Biochemist: The target is 6-carboxy-5,6,7,8-tetrahydropterin synthase: MFRIWKEFHFSASHQLFGLPEDHPCARLHGHNYVVEVELASEELDSVGFVRDYRELGAFKSYIDDTLDHLHLNDILGDDGVTAERMAQHFHDWCKARWPEVVAVRVRETPKTCAEYRPMRCTHG

The starting design is a 63-residue minibinder: GIPLREMEFATDDELYFYLMYLYRERGMTAEELEEQVKDSPQKRRVFRKFAEKYLAIAERLAQ

Co-folded model of the target and the binder:
Amino acid sequence: MFRIWKEFHFSASHQLFGLPEDHPCARLHGHNYVVEVELASEELDSVGFVRDYRELGAFKSYIDDTLDHLHLNDILGDDGVTAERMAQHFHDWCKARWPEVVAVRVRETPKTCAEYRPMRCTHG
Amino acid sequence: GIPLREMEFATDDELYFYLMYLYRERGMTAEELEEQVKDSPQKRRVFRKFAEKYLAIAERLAQ
């Protein structure tokens, strides 16, 4: 199994609802987000890639054009702005475009990370 | 608390998201924010970015 990843950076504000008023995250605030997209494949292409990193530029454009320096609640909805929900959203956005995507990680700070890694072989 | 014109910010993004907070949560108008930043070149630069990036979009979406 070959694995690659690429980091993407943006800054945005969000506000979390349903918290006590004195909770730091209950007020509108900003983060410097780091988003890591992980791809994996058993096979390589003719050049020896899982996926050419340059093709991930569409995700950078999505971030830069729709999220960066904006208020995430307006774009992702009030229920979509935790790091966990964002990791799932970014995974689904990337997976729809690149079948080798296996996980997305979102960091709001250097010390914390939320990962969404779906089970590929889940059966009911 | 402390008026925006009297505050200091370590980075442009700290100021940027404080402008966002004042606008969205505290209800300050763009004109009030601009008045508060007019005497600081750093704050004017950050306000211009805030106005061009966020306010232009937010005002269109509110229509």

Where do they meet?

Structural biologist: Binder helices 1 and 3 cover target loop residues Leu28, His69, Leu70 and His71, strand residues Ser11 to Ser13 and Gly30, and helical Asp64 and Asp74. All structures and binding outcomes here are predictions, with no measurements behind them.

Biochemist: Binder Asp13 hydrogen-bonds to target Ser11 and His69, while Lys53 meets the target's Asp64 backbone, His69 and Leu70. Do Asp13→Asn and Lys53→Asn improve binding?

Structural biologist: No, predicted binding is far worse, with no reliable placement. Both swaps remove a charge and may disrupt hydrogen bonds, so either could be responsible.

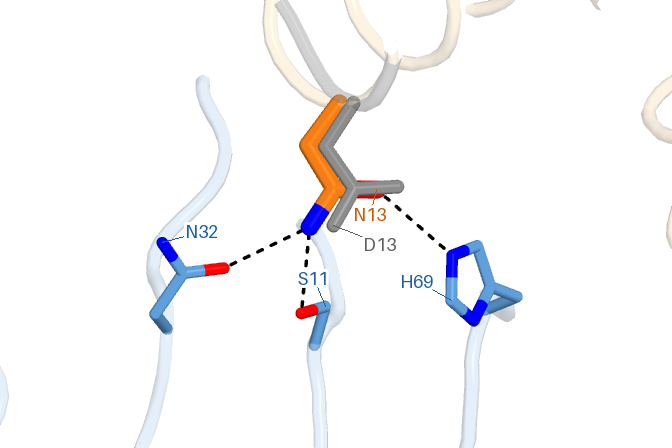
Asp13→Asn, with the old side chain gray, the new one orange, and target Ser11, Asn32 and His69 blue. In every panel, a dashed line is a polar contact in that particular model; the text follows the consensus of the predictions, so the two can differ.

Biochemist: Binder Tyr18 in helix 1 and Gln42 in helix 3 make no steady target contact. Are Tyr18→Lys and Gln42→Arg likely to hurt?

Structural biologist: No, they should help, and this variant becomes the incumbent, the base for further swaps. Neither new residue engages the target, and binder Lys53 leaves target His69, so the contacts don't explain the gain.

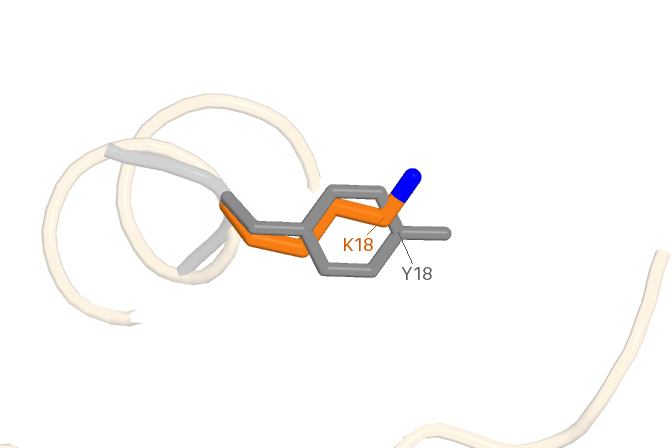
Tyr18→Lys, with no target residue near enough to draw.

Biochemist: Binder Tyr16 and Lys49 both rest against target His69 and hydrogen-bond to it, Tyr16 to its backbone. Do Tyr16→Asn and Lys49→Tyr sacrifice strength?

Structural biologist: Yes, predicted strength falls sharply. Both still touch His69, but their hydrogen bonds vanish and binder Phe17 shifts its contacts. Touching that histidine is probably not enough.

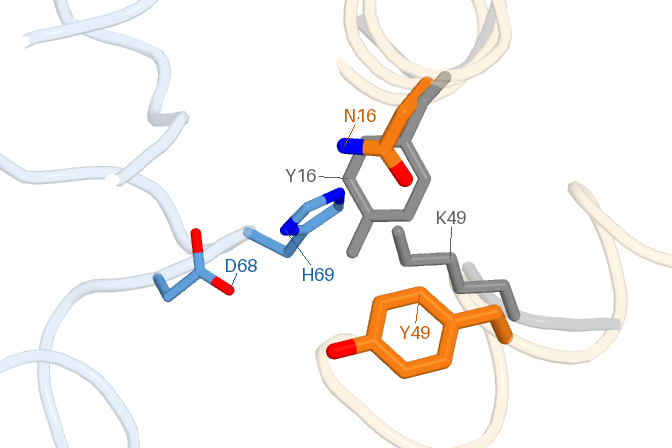
Lys49→Tyr and Tyr16→Asn beside target Asp68 and His69.

Biochemist: Binder Tyr16 holds target His69, and Phe17 covers target Ser11, Ala12, Ser13, Gray-free Gly30 and His69. Do Tyr16→Pro and Phe17→Tyr give better binding?

Structural biologist: No, modelled binding is far worse, with no convincing arrangement. Proline may distort helix 1, or the added hydroxyl may crowd the strand.

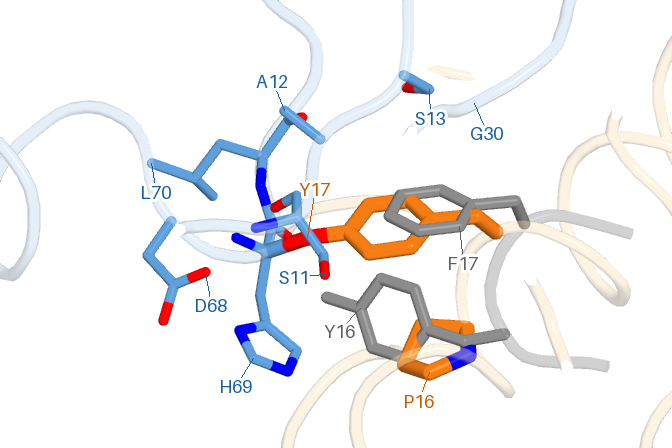
Phe17→Tyr and Tyr16→Pro near target Ser11, Gly30 and His69.

Biochemist: Binder Met20 lies against target Leu28, Leu70 and His71. Would Met20→Phe hurt, alongside Tyr16→Asn at the His69 contact?

Structural biologist: Yes, it is expected to hurt badly, leaving the docking uncertain. Asparagine probably forfeits the backbone bond again, and a rigid ring may fit worse than flexible methionine.

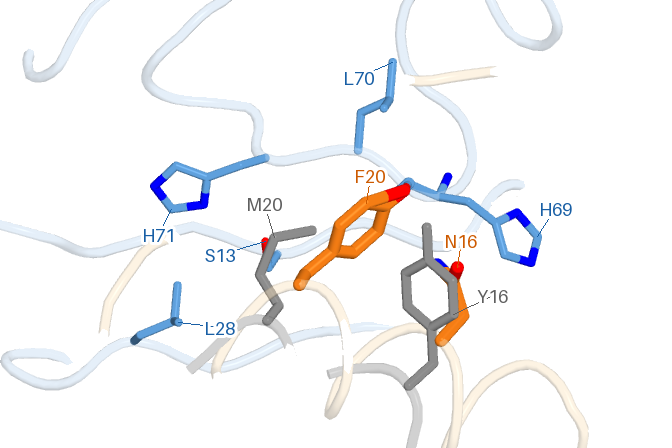
Met20→Phe and Tyr16→Asn near target Leu28, His69, Leu70 and His71.

Biochemist: Does Phe17→Asn alone, removing the ring over the target strands, cost strength?

Structural biologist: Yes, computed strength drops. Asparagine only grazes target Ser11, Ser13, Gly30 and His31, and binder Asp13 loses its bond to Ser11. The ring's broad face apparently helps seat that neighbour too.

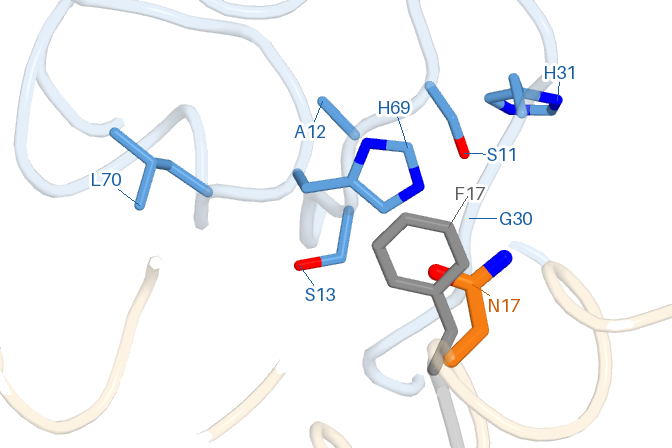
Phe17→Asn near target Ser11, Ser13, Gly30 and His31.

Biochemist: Does Phe17→Asp, over the same patch, raise binding?

Structural biologist: No, predicted binding is far weaker, without a dependable pose. Aspartate likely gives up the packing and puts a charge where shedding water is costly.

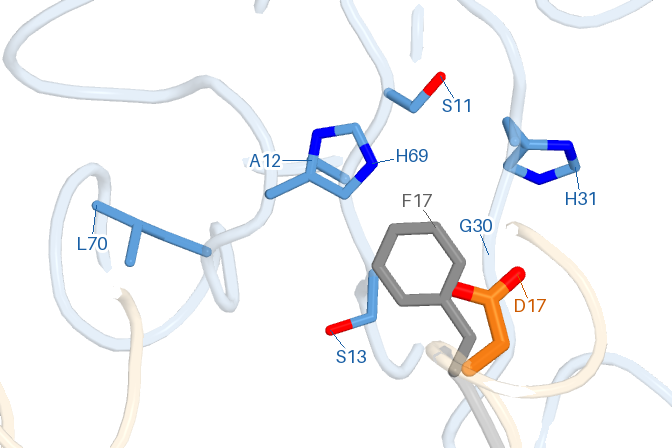
Phe17→Asp laid onto the earlier design's pose, near target Ser11, Ser13 and Gly30.

Biochemist: Would Phe17→Val at that patch, with Lys49→Glu at the hydrogen bond to target His69, harm the interaction?

Structural biologist: Yes, the predicted harm is large, and no clear binding mode emerges. Valine may be too short, while glutamate brings negative charge toward an acidic stretch of the target.

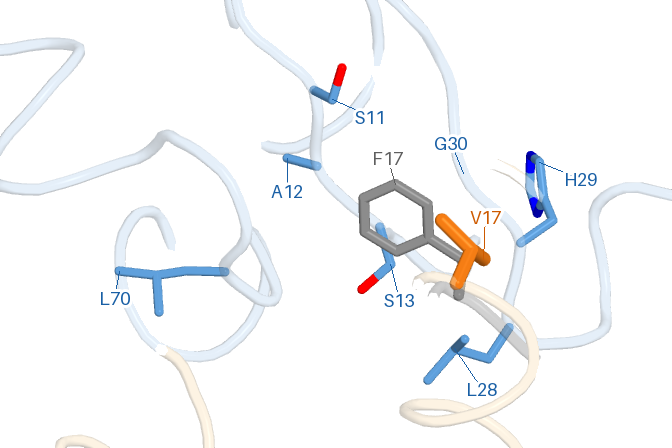
Phe17→Val near target Ser11, Ala12, Ser13 and Gly30.

Biochemist: Binder Asp13 bonds to target Ser11 and His69, and Glu25 in helix 1 to the target's Leu28 backbone. Do Asp13→Glu and Glu25→Asp sacrifice strength?

Structural biologist: No, predicted strength is roughly preserved, and the incumbent stays. Glu13 only brushes target Ser11, Asn32 and His69, and Asp25 loses steady contact. Those bonds seem dispensable, at least with both charges kept.

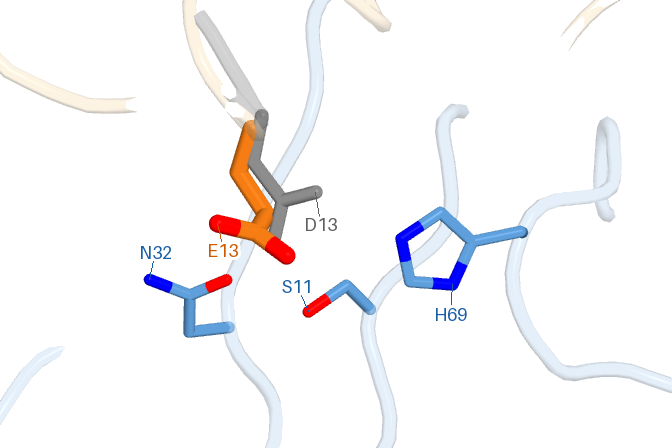
Asp13→Glu beside target Ser11, Asn32 and His69.

Biochemist: Binder Tyr21 in helix 1 leans on target Arg27 and Leu28. Does Tyr21→Arg improve binding?

Structural biologist: No, modelled binding stays about the same, so tyrosine remains. Arginine keeps both contacts and bonds to the Leu28 backbone, while binder Glu25 gains a salt bridge to Arg27. Repulsion between the arginines may cancel those gains.

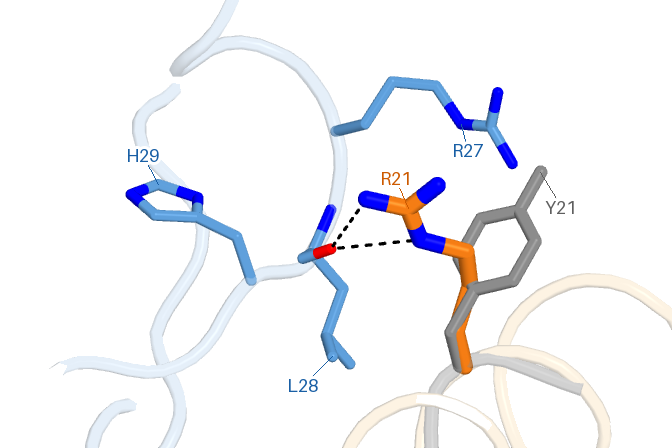
Tyr21→Arg beside target Arg27, Leu28 and His29.

Biochemist: Binder Arg24 touches target Leu28 and His71 and forms a salt bridge with Asp74; binder Ile57 starts out against target Leu70. Are Arg24→Asn and Ile57→Tyr likely to hurt?

Structural biologist: Yes, binding is predicted to suffer. Asn24 retains only Leu28. Tyr57 reaches Leu70 and Asp74, and binder Leu61 also meets Asp74, but that packing probably cannot replace the salt bridge.

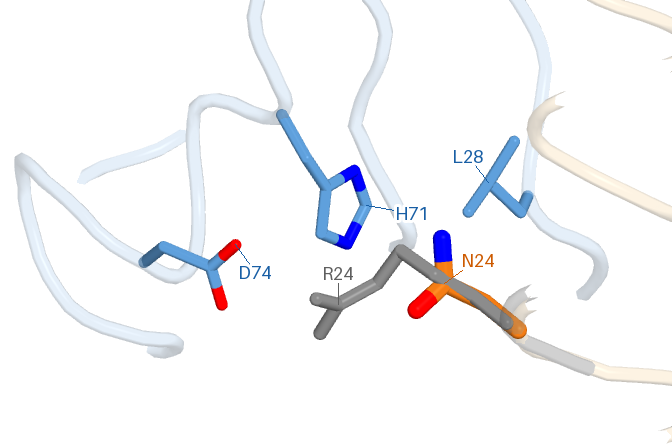
Arg24→Asn near target Leu28, His71 and Asp74.

Biochemist: Binder Lys53 in helix 3 bonds to the target's Asp64 backbone and touches Leu70. Does Lys53→Gln give up strength?

Structural biologist: Yes, computed strength declines. Glutamine loses the bond and merely skims target His69 and Leu70, perhaps because it is shorter and uncharged.

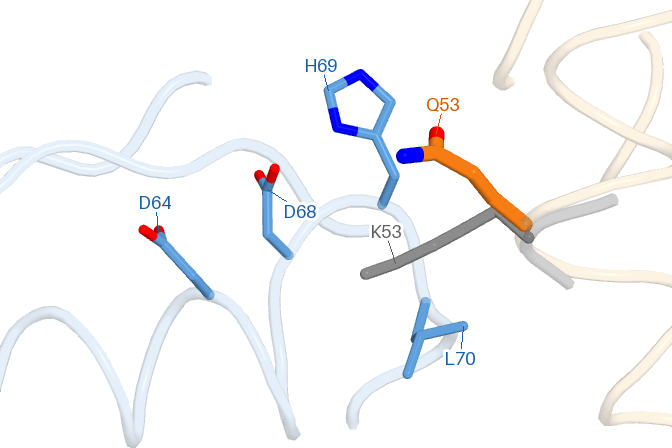
Lys53→Gln near target Asp64, His69 and Leu70.

Biochemist: Does binding rise with Phe17→Ala at the strand patch and Glu25→Arg at the bond to target Leu28?

Structural biologist: No, it is predicted to fall steeply, with no trustworthy placement. Alanine likely leaves a gap, and arginine may repel target Arg27.

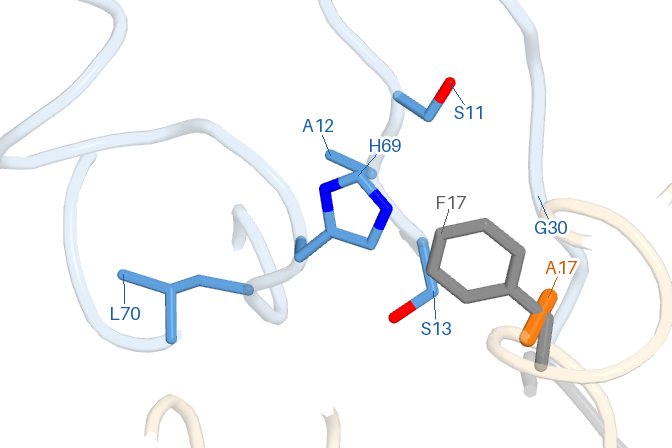
Phe17→Ala near target Ser11, Ala12, Ser13 and Gly30.

Biochemist: Would Phe17→Leu at that patch, plus Arg24→Tyr at the salt bridge to target Asp74, do damage?

Structural biologist: Yes, severe damage is expected, and the complex is poorly defined. Leucine lacks a flat ring and tyrosine lacks the charge, though their effects can't be separated here.

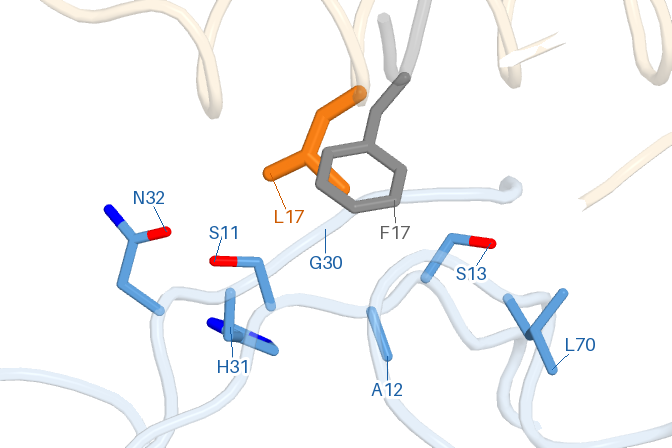
Phe17→Leu near target Ser11, Ser13, Gly30 and His31.

Biochemist: Does Lys53→Arg, at the contact with target Asp64 and Leu70, sacrifice strength?

Structural biologist: No, predicted strength improves, making this the incumbent. Arginine bonds to the backbones of target Asp64, Asp65 and Asp68 and lies against His69 and Leu70. Its branched guanidinium group probably suits this cluster of carbonyls better than a single amine.

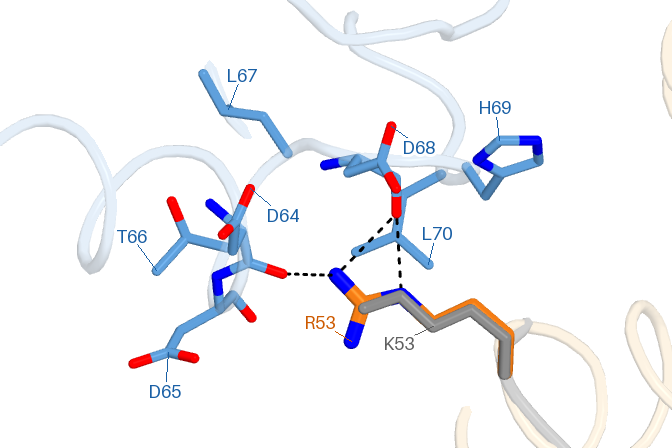
Lys53→Arg beside target Asp64, Asp65, Asp68, His69 and Leu70.

Biochemist: Binder Asp13 still bonds to target Ser11 and His69. Does Asp13→Arg make binding better?

Structural biologist: No, modelled binding worsens. Arginine bonds to and rests on target Asn32 instead, and binder Phe17 loses His69. The long, positive side chain seems a poor substitute for the acid.

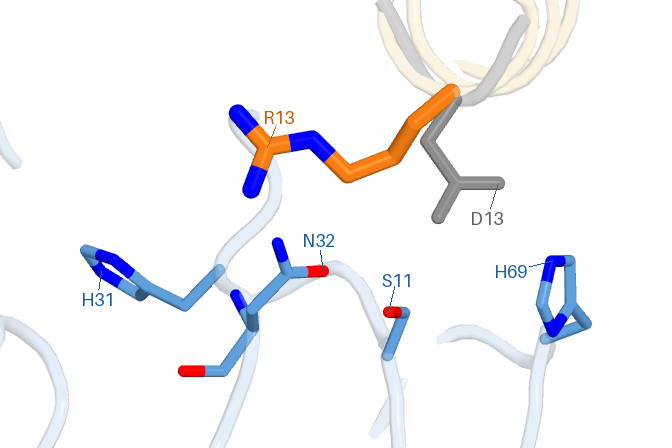
Asp13→Arg near target Ser11, Asn32 and His69.

Biochemist: Binder Arg5, in a loop, has no steady contact, while Arg53 holds that stretch of target backbone. Would Arg5→Lys and Arg53→Lys hurt?

Structural biologist: Yes, they are predicted to. Lys5 stays clear, and Lys53 keeps the bond to target Asp64 but loses Asp65 and Asp68, supporting the inference that arginine's extra bonds matter.

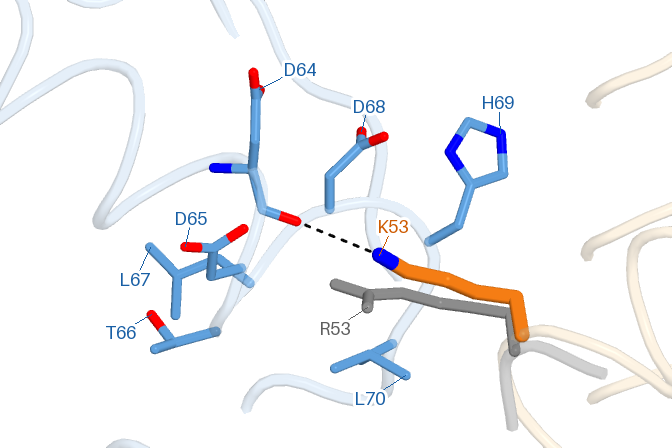
Arg53→Lys beside target Asp64, Asp65 and Asp68.

Biochemist: Binder Tyr54 in helix 3 sits against target Leu70. Does Tyr54→His cost strength?

Structural biologist: Yes, computed strength is lower. Histidine makes only glancing contact with target Leu70 and Asp74; its smaller, more polar ring probably covers the leucine less well.

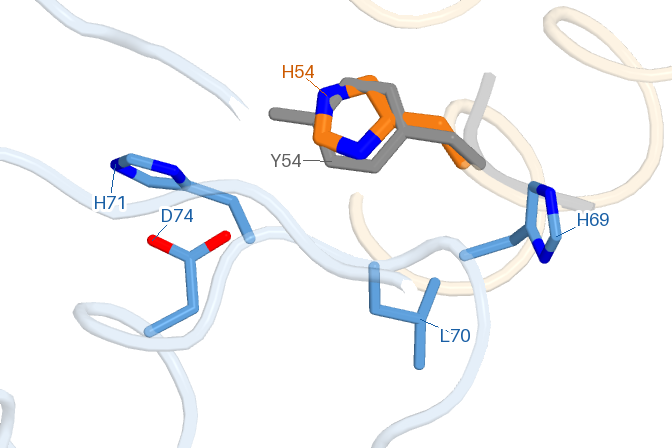
Tyr54→His near target Leu70 and Asp74.

Biochemist: In the incumbent, neither Leu15 in helix 1 nor Ile57 in helix 3 steadily touches the target. Do Leu15→Ala and Ile57→His improve binding?

Structural biologist: Yes, predicted binding goes up, and both swaps are kept. His57 settles against target Leu70, while Ala15 stays off the interface. The added packing may help, but neither swap is isolated.

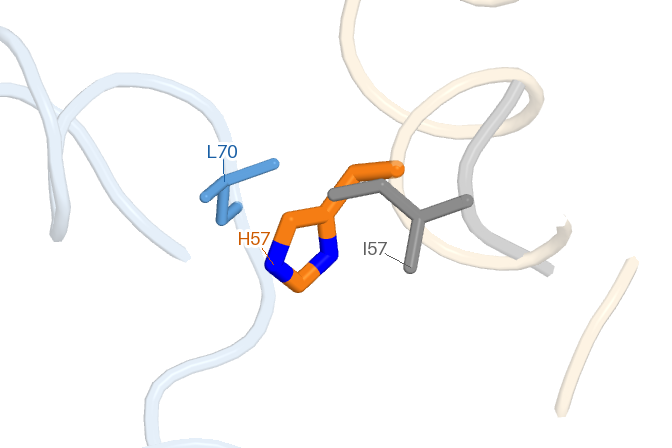
Ile57→His beside target Leu70.

Biochemist: Which design is best overall?

Structural biologist: The one carrying Leu15→Ala, Tyr18→Lys, Gln42→Arg, Lys53→Arg and Ile57→His. It has a confidently modelled interface and is predicted to bind far better than the start: GIPLREMEFATDDEAYFKLMYLYRERGMTAEELEEQVKDSPRKRRVFRKFAERYLAHAERLAQ

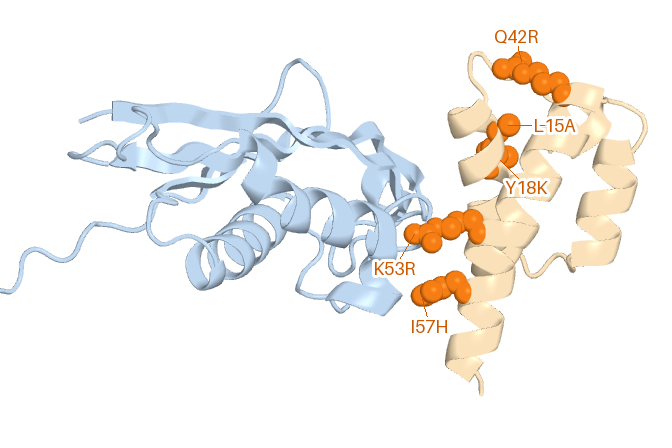
The final complex, with the target pale blue, the binder pale orange and side chains differing from the start as orange spheres.

Biochemist: What does this target want from a binder?

Structural biologist: The predictions favor Phe17 over the target strands and Arg53 against the backbone of target Asp64, Asp65 and Asp68. They also favor Tyr54 on target Leu70 and an acid at binder position 13. Paired swaps suggest keeping Tyr16 and Lys49 bonded to target His69, Arg24 paired with target Asp74, and Met20 and His57 against target Leu70. Binder positions 21 and 25 appear to tolerate some change.

They disfavor arginine at 13, glutamine at 53, histidine at 54 and, most consistently, replacing Phe17: every variant without it fares worse.